Side-chain chemistry of a minibinder against a DinB-like protein

The site on this DinB-like domain-containing protein from Bacteroidota posed a mixed chemical problem: a binder had to cover a glycine-bearing helix and proline-rich loops while accommodating nearby charges of both signs. The starting design was a 66-residue minibinder that met this surface with its first helix and an acidic tail. All structures and outcomes described here were computed, and none was checked by measurement.

Target sequence: MTTTQHLLHDVGLARQRYLDAVANLDEAAAQWKPAPSRWSAVDITEHLFWAEQGGILGMWKTLLGIRAGTVSYEGVGPNDGLSIEEVIRRTWQENERVPAVAAPRMGGPLAYWASALHGLQASLADFCAILQEDDLLRKAHPHPISGSMTFGQRLEFLRFHIDRHRSQVEALTLLWAAQDIHQST

Starting binder sequence: MSLLDYDDWPDVYEFLYLRHLWRRAAKRGEDDEAAEHLAALRKFAKAHGFSESLIYDDEDEDDDDY

Modelled complex:
Amino acid sequence: MTTTQHLLHDVGLARQRYLDAVANLDEAAAQWKPAPSRWSAVDITEHLFWAEQGGILGMWKTLLGIRAGTVSYEGVGPNDGLSIEEVIRRTWQENERVPAVAAPRMGGPLAYWASALHGLQASLADFCAILQEDDLLRKAHPHPISGSMTFGQRLEFLRFHIDRHRSQVEALTLLWAAQDIHQST
Amino acid sequence: MSLLDYDDWPDVYEFLYLRHLWRRAAKRGEDDEAAEHLAALRKFAKAHGFSESLIYDDEDEDDDDY
């Protein structure tokens, strides 16, 4: 397998782990917020969709622009050569604000957003099919928090970001289960 | 006007990154750094047709778990 195929496969595994983590939530669990300003499982799933959809489209436009000679993001940057884990450690804080373009804002049933998130693997696979191995070292458009990253680092970010939110939703599920309130089951 | 109304998605993400750098420096009290980032953000916004109001927009979602 090429490096691109490994990266694509790893995103797919993270996607399936996330979808499995939300698969058995009933409506009450899915819509529950621990506080008015905190996200429900539906909100987290909607956010994941917008973040990944925006990342895929941004990478696609950027790659085509690079090949057409109309854009370039090349230059020495502080993330050069770092693993995605080190990039995140360097650039993120606890409680980072999510920009409106990636924020949950539509709501609705968990099943819709889980289905939409599931479908993004096909879009990502089609993007990866036009990506050449040498492109993995080219700079993509900047991430809104982490800044400059290569296409390879952006693909690692997709896996990392899904896994991070899987941990968040698993913690939320445990918190829901610990509530004194017995919801009608 | 929302960033959702803009067509060039890579430019939207670059705008957001520059705004993030400014806001973080300002929150930390790094006044010289914040001024440099704001100047870069204003220059980028003008060059790429982002409304001045988007620089000061407070519509971002607060989330402890991002």
């Amino acid at each position: 397998m090429t490096t691109t195929q490994h990266l694509l496969h790893d995103v797919g595994l993270a996607r399936q782990r996330y979808l499995d983590a939300v698969a058995n939530l009933d409506e009450a669990a899915a819509q529950w917020k621990p506080a008015p300003s905190r996200w429900s499982a539906v909100d987290i799933t909607e956010h994941l969709f917008w973040a990944e959809q925006g990342g895929i489209l941004g990478m696609w436009k950027t790659l085509l622009g690079i090949r057409a000679g109309t854009v370039s993001y090349e230059g020495v940057g502080p993330n050069d050569g770092l693993s995605i884990e080190e990039v995140i450690r360097r650039t993120w804080q606890e409680n980072e604000r999510v920009p409106a373009v990636a924020a949950p804002r539509m709501g609705g049933p968990l099943a819709y957003w889980a289905s939409a998130l599931h479908g993004l693997q096909a879009s990502l696979a089609d993007f990866c099919a036009i990506l050449q191995e040498d492109d993995l070292l080219r700079k993509a458009h900047p991430h809104p928090i982490s800044g400059s990253m290569t296409f390879g680092q952006r693909l690692e970010f997709l896996r990392f970001h899904i896994d991070r939110h899987r941990s968040q939703v698993e913690a939320l599920t445990l918190l829901w289960a610990a509530q004194d309130i017995h919801q009608s089951t | 006007m929302s960033l959702l109304d803009y067509d060039d998605w890579p430019d939207v993400y670059e705008f957001l990154y520059l705004r993030h750098l400014w806001r973080r420096a300002a929150k930390r009290g790094e006044d010289d750094e914040a001024a440099e980032h704001l100047a870069a953000l204003r220059k980028f916004a003008k060059a790429h047709g982002f409304s001045e109001s988007l620089i000061y927009d407070d519509e971002d979602e607060d989330d402890d778990d991002y």

1. The first step made the edit E61→L in the binder's tail, where the glutamate shared a backbone hydrogen bond with target V98. The predicted interface was about as good as that of the starting design, which remained the running best. Leucine lay against target A103 without that bond, perhaps trading one modest contact for another.

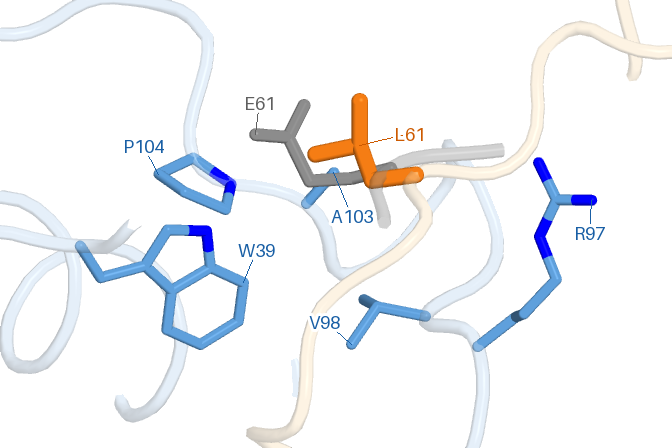
E61→L, with the old side chain in gray, the new one in orange, and target residues including W39, V98 and A103 in blue. Each close-up shows one of several predicted models, with close polar atoms joined by dashes; the text counts only contacts that most of the models share.

2. W9→L replaced a first-helix tryptophan that rested on target G54, L57 and V101. In short, the prediction was far better, and this variant became the running best. Leucine still met target G54 and L57, while binder E61 gained contact with target A103. Glycine leaves a helix's backbone exposed, and the smaller hydrophobic side chain probably fitted that surface more easily.

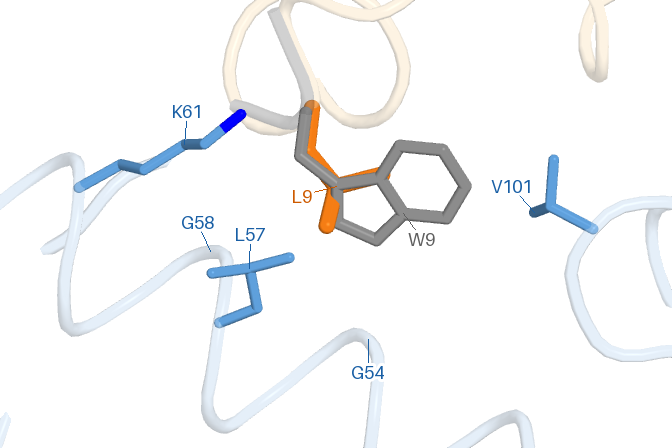
W9→L beside target G54, L57, G58, K61 and V101.

3. D11→W/D64→R changed a helix aspartate with no lasting target contact and a tail aspartate salt-bridged to target R38. Together the edits sharply decreased predicted affinity and were discarded. The variant could not be placed reliably on the target. Repulsion between the new arginine and target R38 was plausible, although the bulky tryptophan may also have contributed.

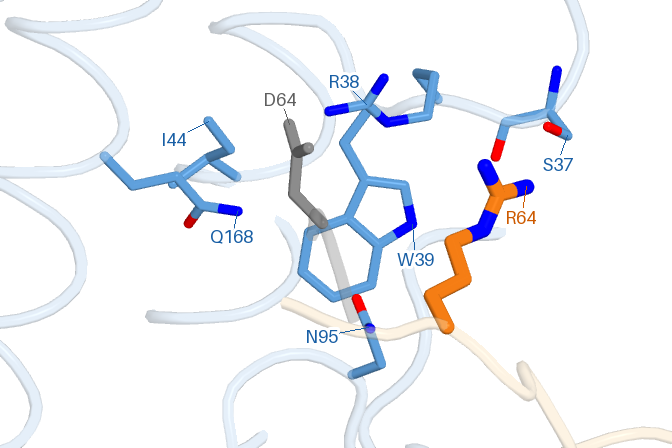
D64→R, laid onto the earlier design's pose, near target R38, W39, N95 and Q168.

4. E14→R/D63→A removed two acids, the first touching target P142 and the second target W39 and V98. The computed verdict was worse, and neither edit was kept. Arginine reached target Y73 as well as P142, alanine retained only W39, and neighbouring tail residues gained hydrogen bonds. These gains did not account for the decline, which may have reflected lost negative charge near a site bearing several basic residues.

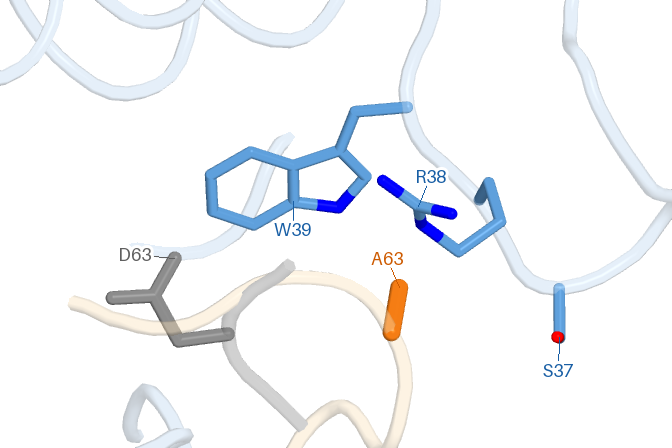
D63→A beside target S37, R38 and W39, with the old binder laid onto the new pose.

5. P10→S/D65→E altered a helix proline seated against target K61 and H141, and a tail aspartate that only grazed target R38, E94 and N95. The variant was predicted to bind far worse and was dropped. No dependable bound arrangement emerged. Loss of the proline ring's packing seemed the likelier cause, since the tail edit preserved charge, but neither was tested alone.

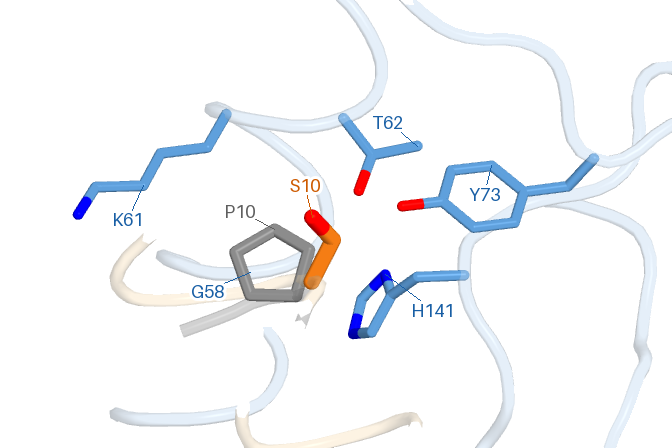
P10→S, laid onto the earlier design's pose, near target G58, K61, T62 and H141.

6. L16→E/D64→Q replaced a helix leucine lying on target P99 and P144, and the tail aspartate paired with target R38. The modelled interface was better than that of the running best, and both edits were carried forward. Glutamate only brushed the prolines, whereas glutamine lay against target R38 and W39 and formed a backbone hydrogen bond with target E96. Binder Y13 also reached target V101, and binder H20 bonded to the backbone of target I145. Better seating of helix and tail may have outweighed the lost salt bridge and packing.

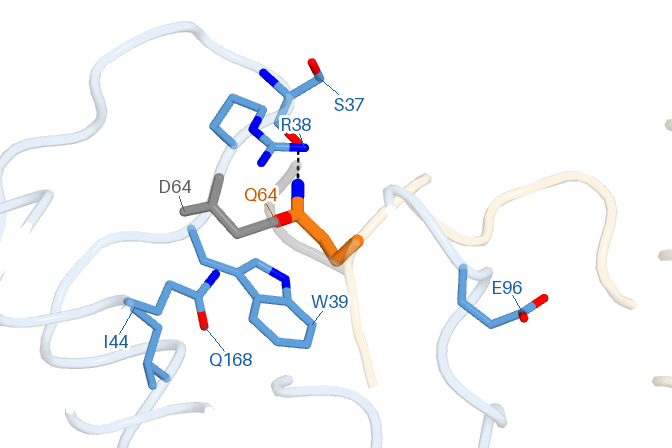
D64→Q among target R38, W39, E96 and Q168.

7. R23→Y/E36→A/D62→Y changed a first-helix arginine close to the similarly charged target R97, a second-helix glutamate without a steady partner, and a tail aspartate skimming target S37, W39 and V98. In a word, the prediction was better, giving a new running best. Both tyrosines lay against target R97, while the alanine made no lasting contact. Relieving repulsion and offering aromatic rings to the arginine probably helped, although binder R19 now approached that same charge and no single edit could be credited.

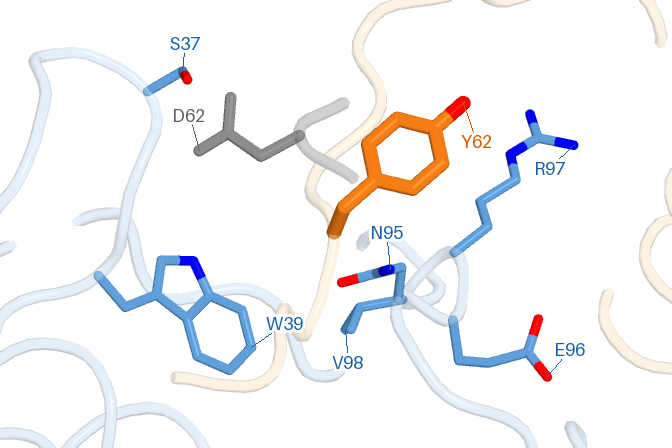
D62→Y near target W39, E96, R97 and V98.

8. Y6→M/Y62→Q removed two tyrosines, one in the first helix against target L57 and K61, the other in the tail against target R97. The pair lowered expected affinity and was not retained. Methionine found no steady partner, and although glutamine made a backbone hydrogen bond with target V98, binder D60 lost its salt bridge to target R97. Losing either ring's packing could have been responsible.

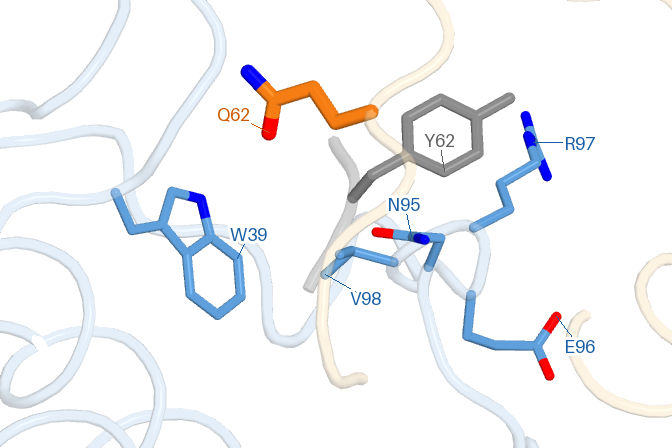
Y62→Q near target W39, E96, R97 and V98.

9. E61→I replaced the tail glutamate, which by then hydrogen-bonded to target W39, paired backbones with V98 and touched A103. The computed call was little difference, so the running best stood. Isoleucine preserved the contacts with target V98 and A103 but not the bond to W39, suggesting that the carboxylate was dispensable.

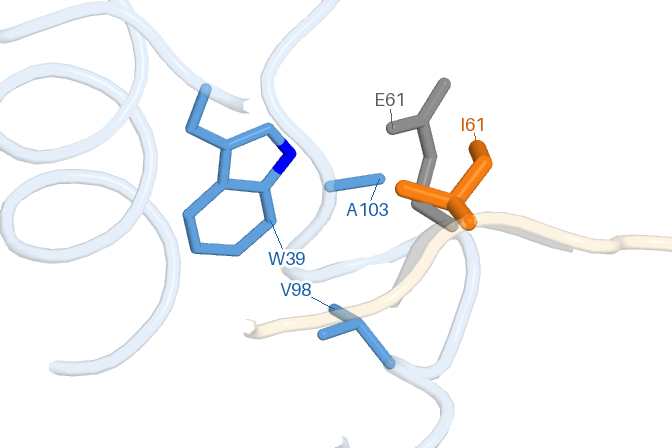
E61→I beside target W39, V98 and A103.

10. Y6→E/H20→R changed the tyrosine on target L57 and K61, and a helix histidine that touched target I145 and bonded to its backbone. This variant was rejected, with far weaker predicted binding. Glutamate made no stable contact. Arginine kept the hold on target I145 and added a bond to the T91 backbone and a salt bridge to E96, but binder R24 lost its hydrogen bond to target T91 and its packing on Q93. The new arginine may thus have displaced its neighbour, compounding the loss of the tyrosine.

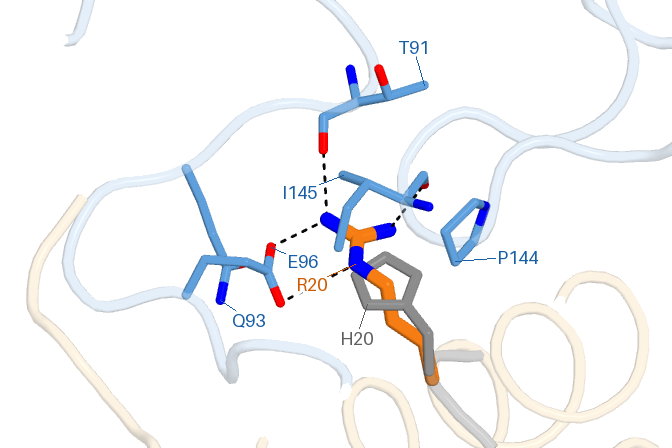
H20→R among target T91, Q93, E96 and I145.

11. H20→R/E61→D again replaced the histidine on target I145, and shortened the glutamate contacting target W39, V98 and A103. The predicted interface was worse than that of the running best, which was retained. Arginine made the same contacts as in the previous step, aspartate lacked the bond to target W39, and binder D65 lost its bond to target N95. Since position 61 had tolerated leucine and isoleucine, arginine was the likelier liability, though it was never isolated.

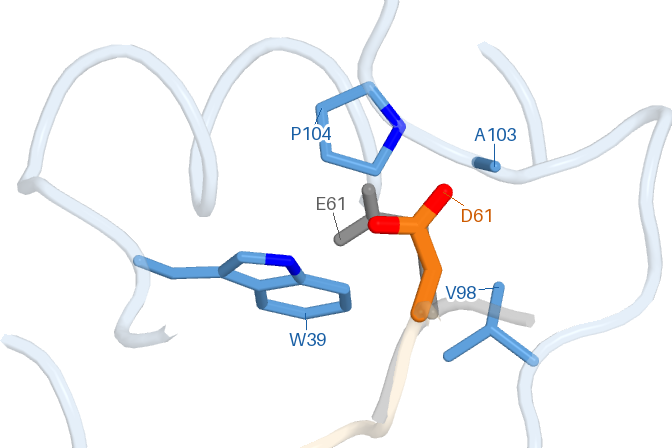
E61→D beside target W39, V98, A103 and P104.

12. E14→L/E16→L made two helix glutamates hydrophobic where they touched target P142 and P99, respectively. Put briefly, the prediction was far worse, and both glutamates stayed. The leucines kept those contacts, with L16 adding target P144, while binder Y13 lost target V101. Packing alone poorly explained so large a decline. The acids may have mattered for overall charge or hydration, as would also fit steps 4 and 6.

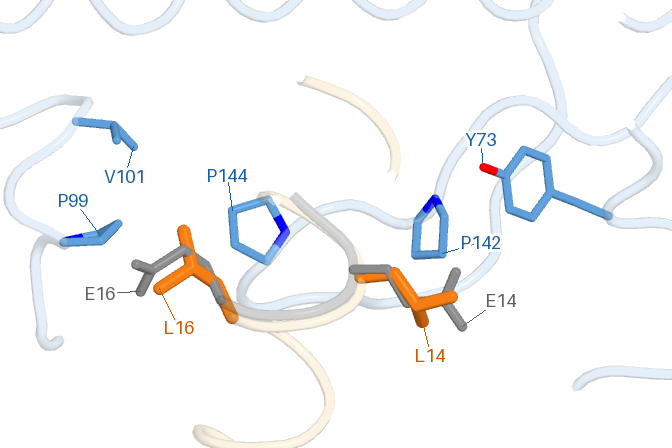
E14→L and E16→L near target P99, V101, P142 and P144.

13. D57→N neutralised a binder loop aspartate that had no persistent contact with the target. The edit left predicted affinity essentially unaltered and was not adopted. Asparagine likewise found no partner, so this charge probably lay too far from the interface to matter.

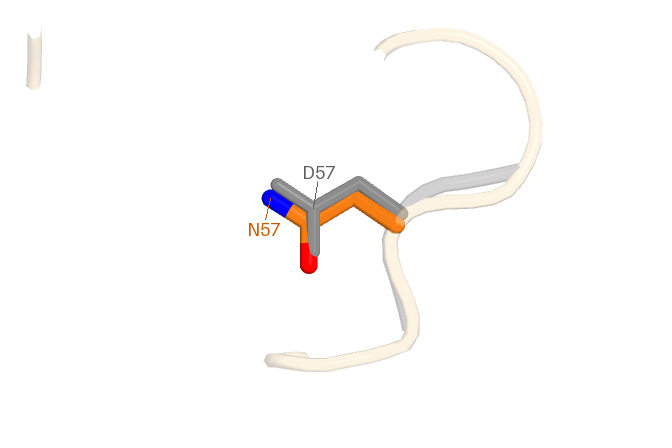
D57→N, with no target residue near enough to be drawn.

14. K27→L/Y66→V changed a helix lysine without steady contacts and the terminal tyrosine, which lay against target P34, R38, Q168 and L172 and bonded to the backbone of W39. The computed verdict was worse, and the running best stood. Leucine scarcely reached target Q93, while valine sat on target A171, L172 and L175. The small side chain probably could not replace the tyrosine's combined reach and hydrogen bonding, although an effect of losing the lysine was not excluded.

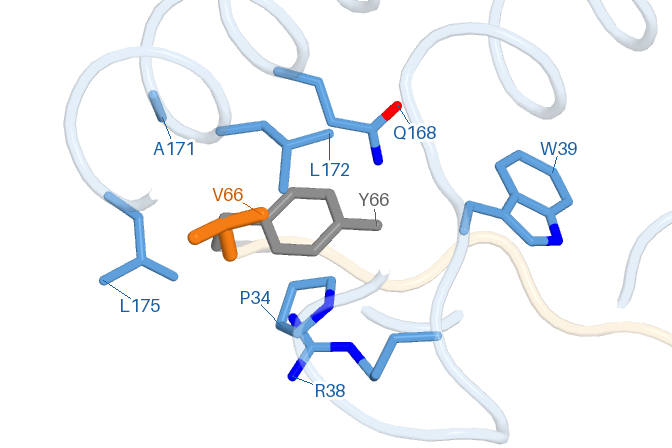
Y66→V among target P34, R38, W39, A171, L172 and L175.

15. Y6→T replaced only the helix tyrosine resting on target L57 and K61. The variant was expected to bind worse and was set aside. Threonine held no lasting contact, although binder L9 gained one with target G54. As methionine and glutamate had also failed to engage here, the broad ring seemed to be what spanned the target's leucine and the hydrocarbon stem of its lysine.

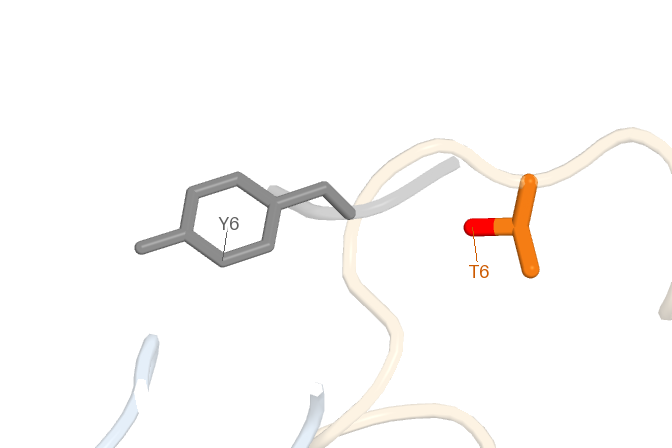
Y6→T, with the old binder laid onto the new pose and no target residue near enough to be drawn.

The best design overall came from step 7 and carried W9→L/L16→E/R23→Y/E36→A/D62→Y/D64→Q. It was predicted to be far better than the start, and its interface was modelled with confidence.

Final binder sequence: MSLLDYDDLPDVYEFEYLRHLWYRAAKRGEDDEAAAHLAALRKFAKAHGFSESLIYDDEDEYDQDY

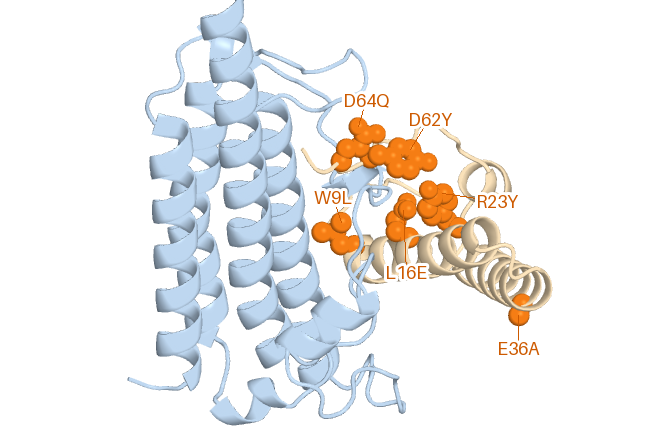
The whole final complex, with the target in pale blue, the binder in pale orange and side chains that differ from the start as orange spheres.

Against this target, the predictions favoured a first helix presenting rings and compact hydrophobic side chains. Binder Y6, L9 and P10 covered the target helix around L57 and K61, and single edits supported leucine over tryptophan at position 9 and tyrosine over threonine at position 6. Binder Y13 and Y17, never varied, lay along the target loop from H141 to G147. Combined edits suggested, less firmly, keeping proline at binder position 10, glutamates at 14 and 16, and histidine at 20, which left binder R24 free to engage target T91, Q93 and E96.

Around target R97, the predictions favoured tyrosines at binder positions 23 and 62, accompanied by a salt bridge from binder D60. The tail fared best with aspartate at 63, finally paired with target R164, glutamine at 64 and tyrosine at 66, whereas positions 57 and 61 tolerated loss of charge. The changes to avoid, on this computed evidence, were removing interface tyrosines, placing positive charge beside the target's arginines, and exchanging the helix glutamates for leucines merely because they bordered prolines.